# Changing an antibody Fv against a DUF192 domain-containing protein

The target is a DUF192 domain-containing protein from Hyphomicrobiales: MIETVSGEARRFAMEYAITVGEREQGLMGRKLLGPDEGMIFDFGATQSAVMWMKNTILSLDMLFVNEKGEVVGVAERTQPYSEDIIPSPGPVRYVIEINGGRAQALGITPGSRVVQGLRPPS

The starting Fv, with heavy and light chains each numbered sequentially: VH: EVQLQQSGAELVKPGASVKLSCTASGFEFEFVTMHWVKQRPEQGLEWIGRIIVGIGDTKYDPKFQGKATITADTSSNSAYLQLSSLTSEDTAVYYCSRELKYVPLDYWGQGTLVTVSA VL: DIQMTQSPSSLSASLGGKVTITCKASQDLYRLLAWYQHKPGKGPRLLIHYASTLRPGIPSRFSGSGSGRDYSFSISNLEPEDIATYYCLQYASGHTFGGGTKLEIK

A model of the two together, with the target as the first chain:
Amino acid sequence: MIETVSGEARRFAMEYAITVGEREQGLMGRKLLGPDEGMIFDFGATQSAVMWMKNTILSLDMLFVNEKGEVVGVAERTQPYSEDIIPSPGPVRYVIEINGGRAQALGITPGSRVVQGLRPPS
Amino acid sequence: EVQLQQSGAELVKPGASVKLSCTASGFEFEFVTMHWVKQRPEQGLEWIGRIIVGIGDTKYDPKFQGKATITADTSSNSAYLQLSSLTSEDTAVYYCSRELKYVPLDYWGQGTLVTVSA
Amino acid sequence: DIQMTQSPSSLSASLGGKVTITCKASQDLYRLLAWYQHKPGKGPRLLIHYASTLRPGIPSRFSGSGSGRDYSFSISNLEPEDIATYYCLQYASGHTFGGGTKLEIK
Repeated sequence: MIETVSGEARRFAMEYAITVGEREQGLMGRKLLGPDEGMIFDFGATQSAVMWMKNTILSLDMLFVNEKGEVVGVAERTQPYSEDIIPSPGPVRYVIEINGGRAQALGITPGSRVVQGLRPPS
Repeated sequence: EVQLQQSGAELVKPGASVKLSCTASGFEFEFVTMHWVKQRPEQGLEWIGRIIVGIGDTKYDPKFQGKATITADTSSNSAYLQLSSLTSEDTAVYYCSRELKYVPLDYWGQGTLVTVSA
Repeated sequence: DIQMTQSPSSLSASLGGKVTITCKASQDLYRLLAWYQHKPGKGPRLLIHYASTLRPGIPSRFSGSGSGRDYSFSISNLEPEDIATYYCLQYASGHTFGGGTKLEIK
């Protein structure tokens, strides 16, 4: 669950990419993602992250999230199949990928907070 | 099991063209990028170009613009490299390889030797 | 265009020893650099990607490190099967191989 700067609660059903293999796969080849679905990449530690849209059919929004759960950057409406590097805006631990345009539609901006669900339930 | 099976060796004359094939199995061909790589005798690896299979988009190293043409056919799970106007500089082993999203060139074909001889 | 300089072009080492190979890029790669082993008669084998991530099934005596423009690859406890030519590949902007390093064991 993500809380916007204005205090609005936004709920998503998330897949988790935690292992090296899961993160390498990401959303490659995925043709459908529901408007309230997404994927959380957990790099295990705070670090510079590098993302892209290689072999990715859907347009995605990428939320860059620090160890504390704060959104520190958003890459909106990434271009399908683009090979351009999308670097994090500094060290982060998580990247959240959702459908392209959902961040704007839901008011998710830098300063928003992931208040729940950064890690899968035990 | 991931496999990339390349077509057999070619002996060709200068000025001719040749078309090499690379047939994929064990993965969803339409979701990957396919690459071609050249190795001349006693030389290093040279990247030729790639095709994004799902959309047919190609890019080439400038050295191979006009020399190489890369195509793919999802109905046969095959990528192709066509080399035109062959010269002795084209004598080499040619490899195909696949690229996933975050893993570059993880599986390679066995290579196809092309020999250009008068 | 990203230029890659791989050093050395050849080296010789003893069984059980350690070797280090370097690649320097003309610009920041953001750790988007891979290492390949190539033996005659076979296709190249991916050992490491993202500078330091070891592929499944590759022995831990292979390692990689680096960031920015400077990257290193090491093989410890050298075995006879490690006789090969090794290449780096940048995949940050297009794809460019290093010149290769021919490893001999004596």

All structures and effects on binding here are a prediction model's plausible guesses, not measurements.

## Variant 1: heavy R50H and K101I

Benchmarked against the starting sequence, the heavy R50H and K101I variant ranks far lower for predicted binding. In the parent sequence, heavy R50 forms a salt bridge with target E83, while heavy K101 lies against target M28, W52 and K54 and hydrogen-bonds to target W52 and T56.

The variant cannot be placed reliably, so its contacts are unknown. Histidine is shorter than arginine and mostly neutral, and isoleucine lacks lysine's amino group, so either change could remove a polar anchor. Neither is kept.

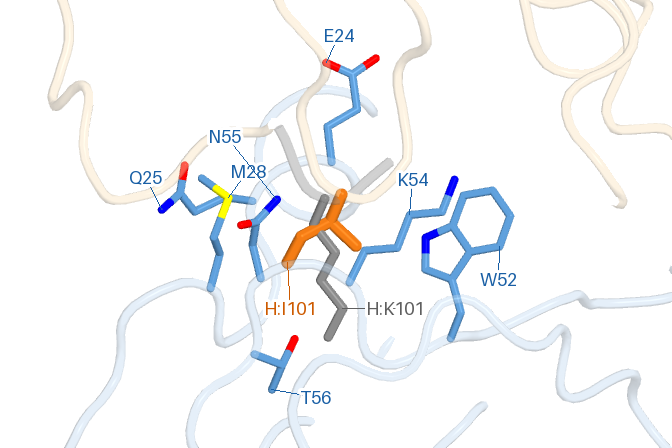
Heavy K101I near target M28, W52 and T56, with the old side chain gray, the new one orange and target residues blue. These views use one predicted model apiece and draw its polar contacts as dashes; the description keeps to bonds found in a majority of the models.

## Variant 2: heavy Y102F and light Y91H

Judged against the parent sequence, heavy Y102F with light Y91H confers diminished predicted binding. Heavy F102 still meets target E24 and W52, but loses the tyrosine's contact with target M51 and its hydrogen bond to the target W52 backbone. Heavy K101 also loses a bond to that backbone.

Light H91 keeps a smaller ring against target W52. The missing hydroxyl at heavy 102 is a plausible cause, though the light change may contribute. The parent sequence stays.

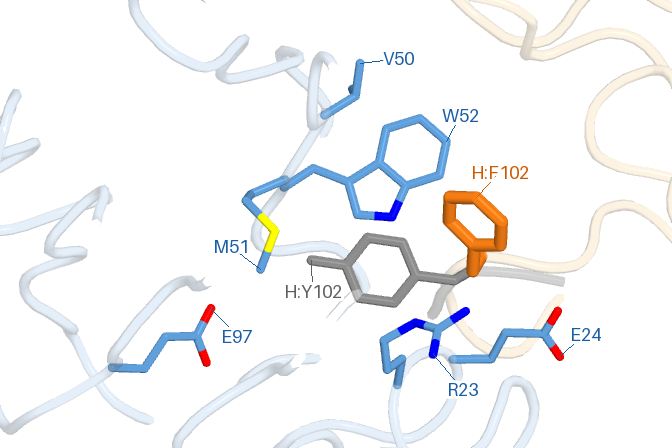
Heavy Y102F beside target E24, M51 and W52.

## Variant 3: heavy I52Y and K101F

Assuming the binder acquires heavy I52Y and K101F, the complex is expected to be much less stable. No dependable binding geometry emerges. Tyrosine may be too bulky where heavy I52 rests against target Y81, and phenylalanine cannot supply the side-chain hydrogen bonds of heavy K101. Both changes are dropped.

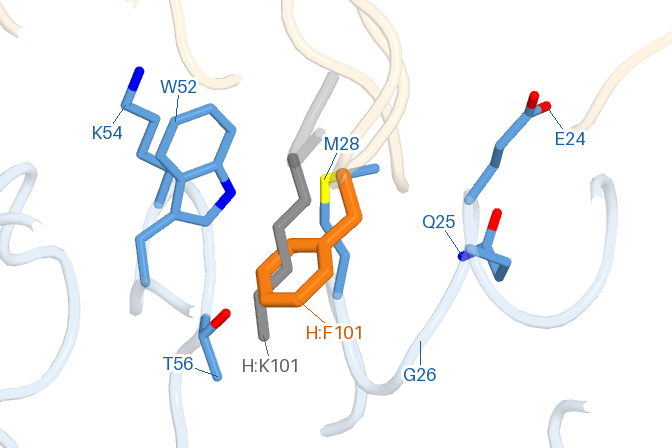
Heavy K101F with target M28, W52 and K54.

## Variant 4: heavy K101F, light Y50E and light A92L

When heavy K101F, light Y50E and light A92L enter the parent sequence, predicted binding declines sharply. Light Y50 originally just grazes target S48 and V50, as light A92 does target I85. The new arrangement is uncertain, but losing the far more engaged heavy K101 seems the likeliest cost. None of the changes is retained.

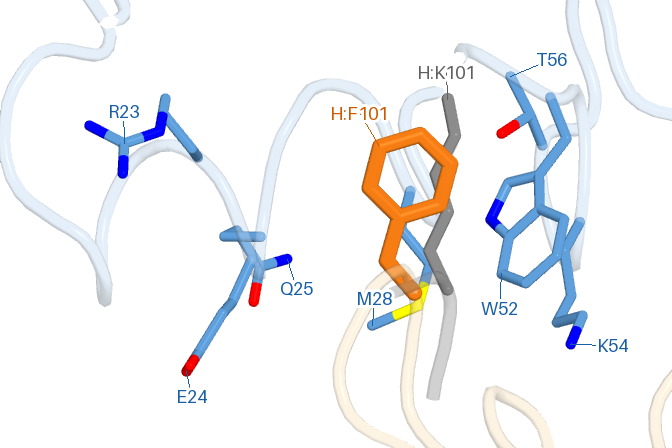
Heavy K101F among target E24, W52 and T56.

## Variant 5: heavy I52L and Y102Q

Predicted affinity with heavy I52L and Y102Q is severely compromised. Leucine preserves the hydrophobic character facing target Y81, whereas glutamine removes the ring that meets target E24, M51 and W52. That lost surface may matter more, although there is no trustworthy structure to confirm it. The parent sequence stands.

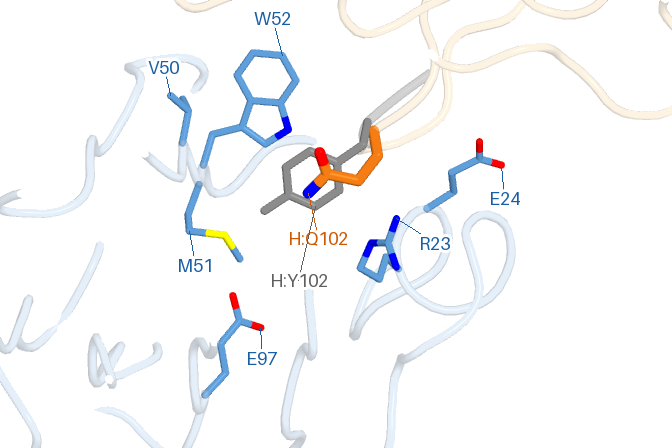
Heavy Y102Q near target E24, M51 and W52.

## Variant 6: heavy I52V, K101N and Y102H

Set against the parent sequence, the heavy I52V, K101N and Y102H variant ranks far lower for computed binding. Each replacement is shorter, so valine may fall short of target Y81, and asparagine and histidine may miss the hydrogen bonds around target W52. The model settles on no clear complex, and the changes are discarded.

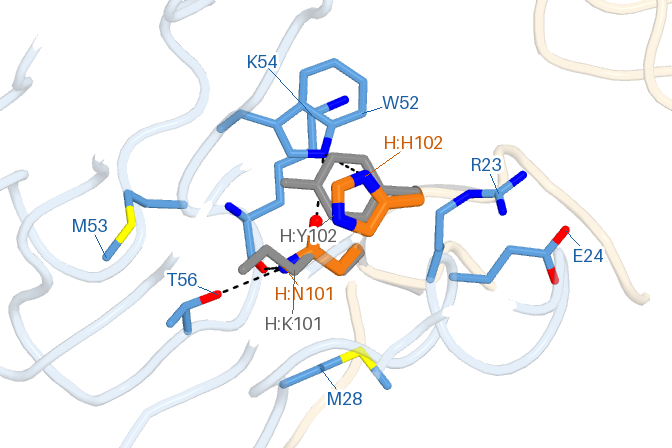
Heavy K101N and Y102H with target E24, W52 and T56.

## Variant 7: light L32M and H49R

Compared with the parent sequence, light L32M with H49R confers improved predicted binding. At framework position light 49, the histidine's hydrogen bond to target E24 becomes an arginine salt bridge, while light R55 gives up its own bridge to that glutamate. Light M32 keeps contact with target V50 and W52 but loses I85, and light Y30 now reaches target V50.

A better-placed positive charge beside target E24 could explain the gain, although the two changes are not tested apart. This variant becomes the parent sequence.

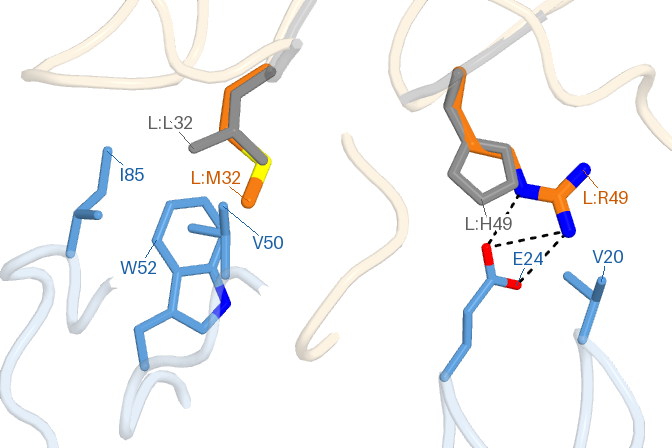
Light L32M and H49R with target E24, V50, W52 and I85.

## Variant 8: heavy L100Y, heavy V103S and light Y91G

If the binder takes on heavy L100Y, heavy V103S and light Y91G, the complex is predicted to be far less stable. The original residues touch target M28, E24 and W52, respectively, and their replacements cannot be located with confidence. Glycine removes an entire ring, serine gives up nonpolar surface, and tyrosine may crowd target M28. The parent sequence is retained.

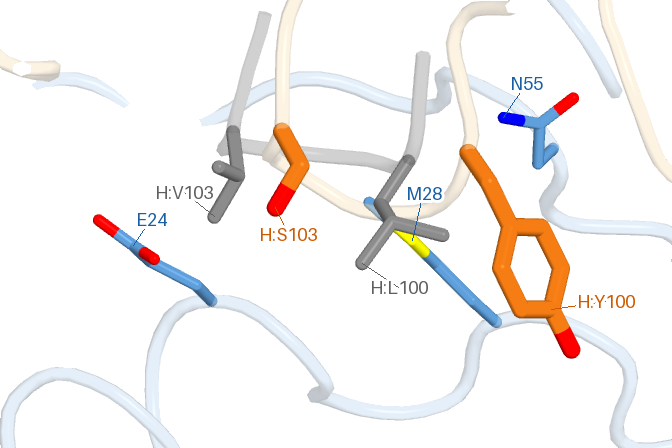
Heavy L100Y and V103S near target E24, M28 and N55.

## Variant 9: heavy V32R and R50L

Once heavy V32R and R50L are introduced, modelled binding falls steeply. Leucine cannot replace the salt bridge from heavy R50 to target E83. Arginine also brings bulk and charge to heavy 32, where valine only brushes target N55. Either could be responsible, since the fit is unresolved, and neither is carried forward.

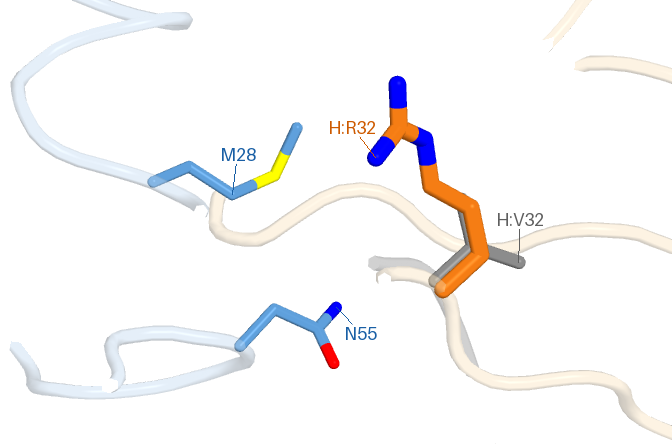
Heavy V32R laid onto the parent sequence's pose, near target M28 and N55.

## Variant 10: heavy T33Y, I55F and K101W

Expected affinity with heavy T33Y, I55F and K101W is greatly reduced. In the parent sequence, heavy T33 hydrogen-bonds to target N55 and heavy I55 leans on target Y81. The large rings may overfill the site while disrupting the polar contacts at heavy 33 and 101, but the predicted placement is too uncertain to tell. The variant is set aside.

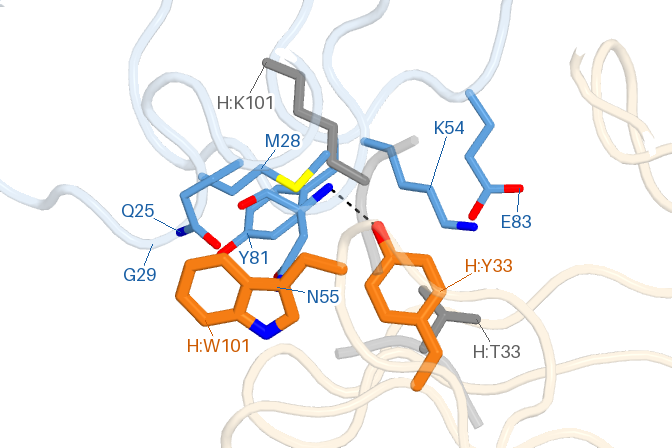
Heavy K101W and T33Y with target M28, K54, N55 and Y81.

## Variant 11: heavy T33A, light Y30N and light Y50L

Benchmarked against the parent sequence, the heavy T33A, light Y30N and light Y50L variant ranks much lower for predicted binding. Alanine lacks the hydroxyl that bonds to target N55, and the light changes strip aromatic surface from around target V50 and I85. With no credible complex to inspect, these remain possible causes. The parent sequence is unchanged.

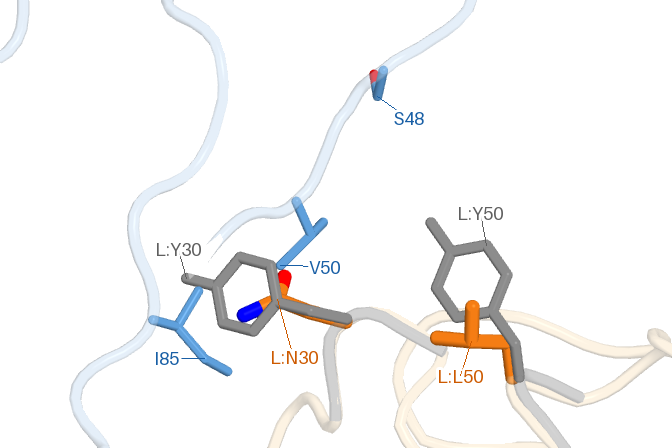
Light Y30N and Y50L laid onto the parent sequence's pose, beside target S48, V50 and I85.

## Variant 12: heavy F31V and light Y91K

Judged against the parent sequence, heavy F31V with light Y91K confers greatly diminished predicted binding. Heavy V31 still meets target G29 but no longer reaches target K31 or I57. Light K91 stays against target W52, yet brings a positive charge close to target K54. Trading an aromatic ring for that repulsion plausibly contributes to the decline. Neither change is kept.

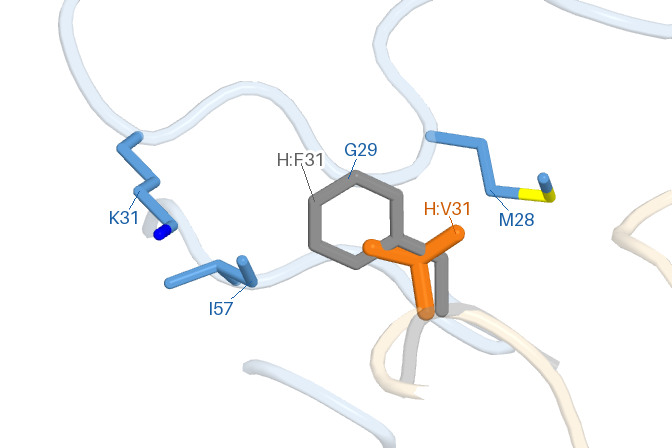
Heavy F31V near target G29, K31 and I57.

## Variant 13: heavy R50M and L100A

Assuming the binder acquires heavy R50M and L100A, the complex is expected to lose much of its stability. Methionine is long but has no charge to pair with target E83, and alanine offers target M28 less surface than leucine. No reliable structure results, though the outcome matches the earlier variants lacking heavy R50. The parent sequence remains.

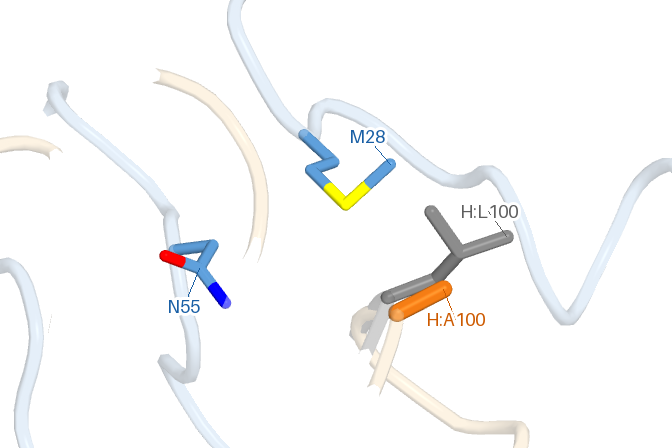
Heavy L100A beside target M28 and N55.

## Variant 14: heavy E99D, light Y30H and light H95Y

When heavy E99D, light Y30H and light H95Y are introduced, predicted binding declines. Heavy D99 preserves the salt bridge to target K54 and the backbone hydrogen bond to target N55. Light Y95 gains a hydrogen bond to target K54, while light H30 holds target I85 but loses V50. These mixed shifts do not clearly explain the result, and the changes are dropped.

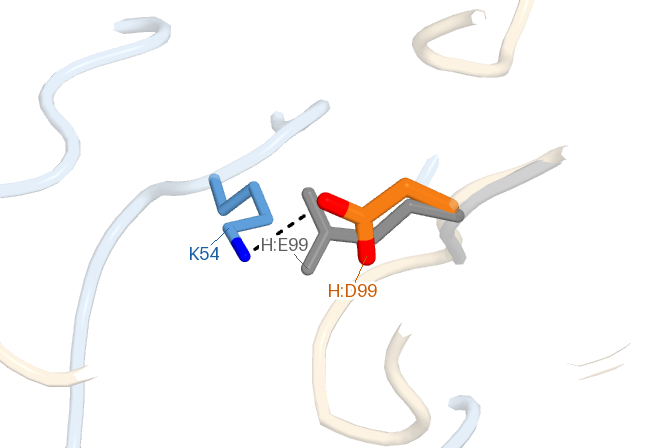
Heavy E99D with target K54.

## Variant 15: heavy F31H, heavy L100P and light M32L

Predicted affinity with heavy F31H, heavy L100P and light M32L is improved. Heavy P100 retains leucine's contact with target M28 and its backbone hydrogen bond to target N55. Light 32 returns to leucine, keeping target W52 and exchanging target V50 for I85. Heavy H31 touches target G29 but not K31 or I57. Heavy E30 also loses its salt bridge to target K31, and light Y30 its contact with target V50.

Contacts alone do not explain the gain. Proline may stiffen CDR-H3 in a shape suited to the target, but its effect is not isolated. This variant becomes the parent sequence.

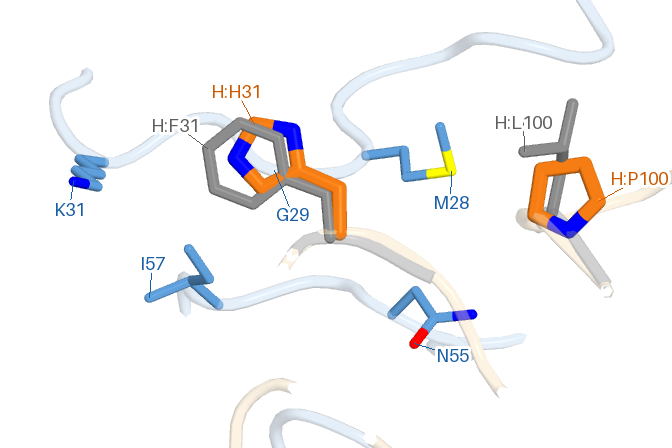
Heavy F31H and L100P with target M28, G29, K31 and N55.

## Variant 16: heavy R50E, heavy G54Y and light A92M

Set against the parent sequence, the heavy R50E, heavy G54Y and light A92M variant ranks far lower for computed binding. At formerly marginal positions, heavy Y54 now lies against target I57 and Y81, and light M92 against target I85.

Heavy E50, however, puts a negative charge beside target E83, where arginine made a salt bridge. The repulsion probably outweighs the added packing, even though heavy K59 now pairs with that glutamate. The changes are not adopted.

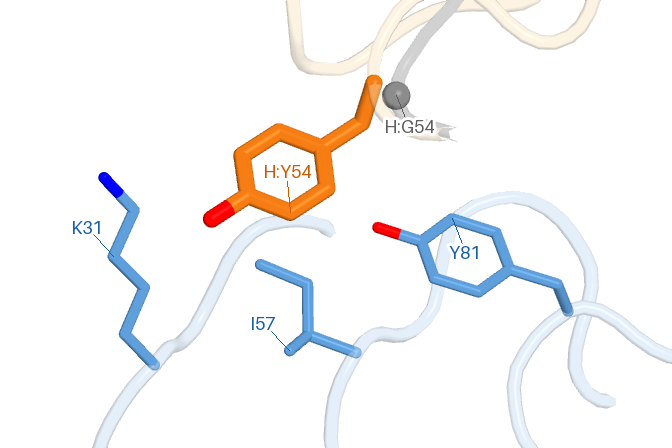
Heavy G54Y near target K31, I57 and Y81.

## The final design: heavy F31H, heavy L100P and light H49R

Variant 15 is the best overall, ranking far above the start for predicted binding: VH: EVQLQQSGAELVKPGASVKLSCTASGFEFEHVTMHWVKQRPEQGLEWIGRIIVGIGDTKYDPKFQGKATITADTSSNSAYLQLSSLTSEDTAVYYCSREPKYVPLDYWGQGTLVTVSA VL: DIQMTQSPSSLSASLGGKVTITCKASQDLYRLLAWYQHKPGKGPRLLIRYASTLRPGIPSRFSGSGSGRDYSFSISNLEPEDIATYYCLQYASGHTFGGGTKLEIK

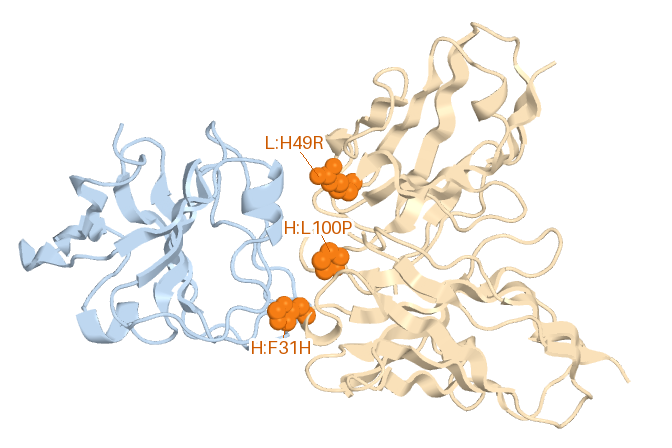
The whole final complex, with the target pale blue, the binder pale orange and side chains that differ from the start as orange spheres.

## What this target wants from a binder

The predictions favor a CDR-H3 that combines packing with hydrogen bonds along the target loop from M51 to T56. That means an acid at heavy 99 for target K54, lysine at heavy 101 and tyrosine at heavy 102, with proline at heavy 100 against target M28. Tyrosine at light 91 and leucine or methionine at light 32 complete the packing around target W52.

They also favor arginine at heavy 50 for target E83 and at light 49 for target E24. Supporting contacts come from threonine at heavy 33 for target N55, isoleucines at heavy 52 and 55 for target Y81, and tyrosine at light 30 for target I85. Contacts from heavy 30 and 31 to target K31 and I57 appear dispensable.

Because every variant combines changes, these preferences are inferences. The predictions argue against replacing heavy R50 or K101, removing the tyrosines around target W52, or placing like charges beside target E83 or K54.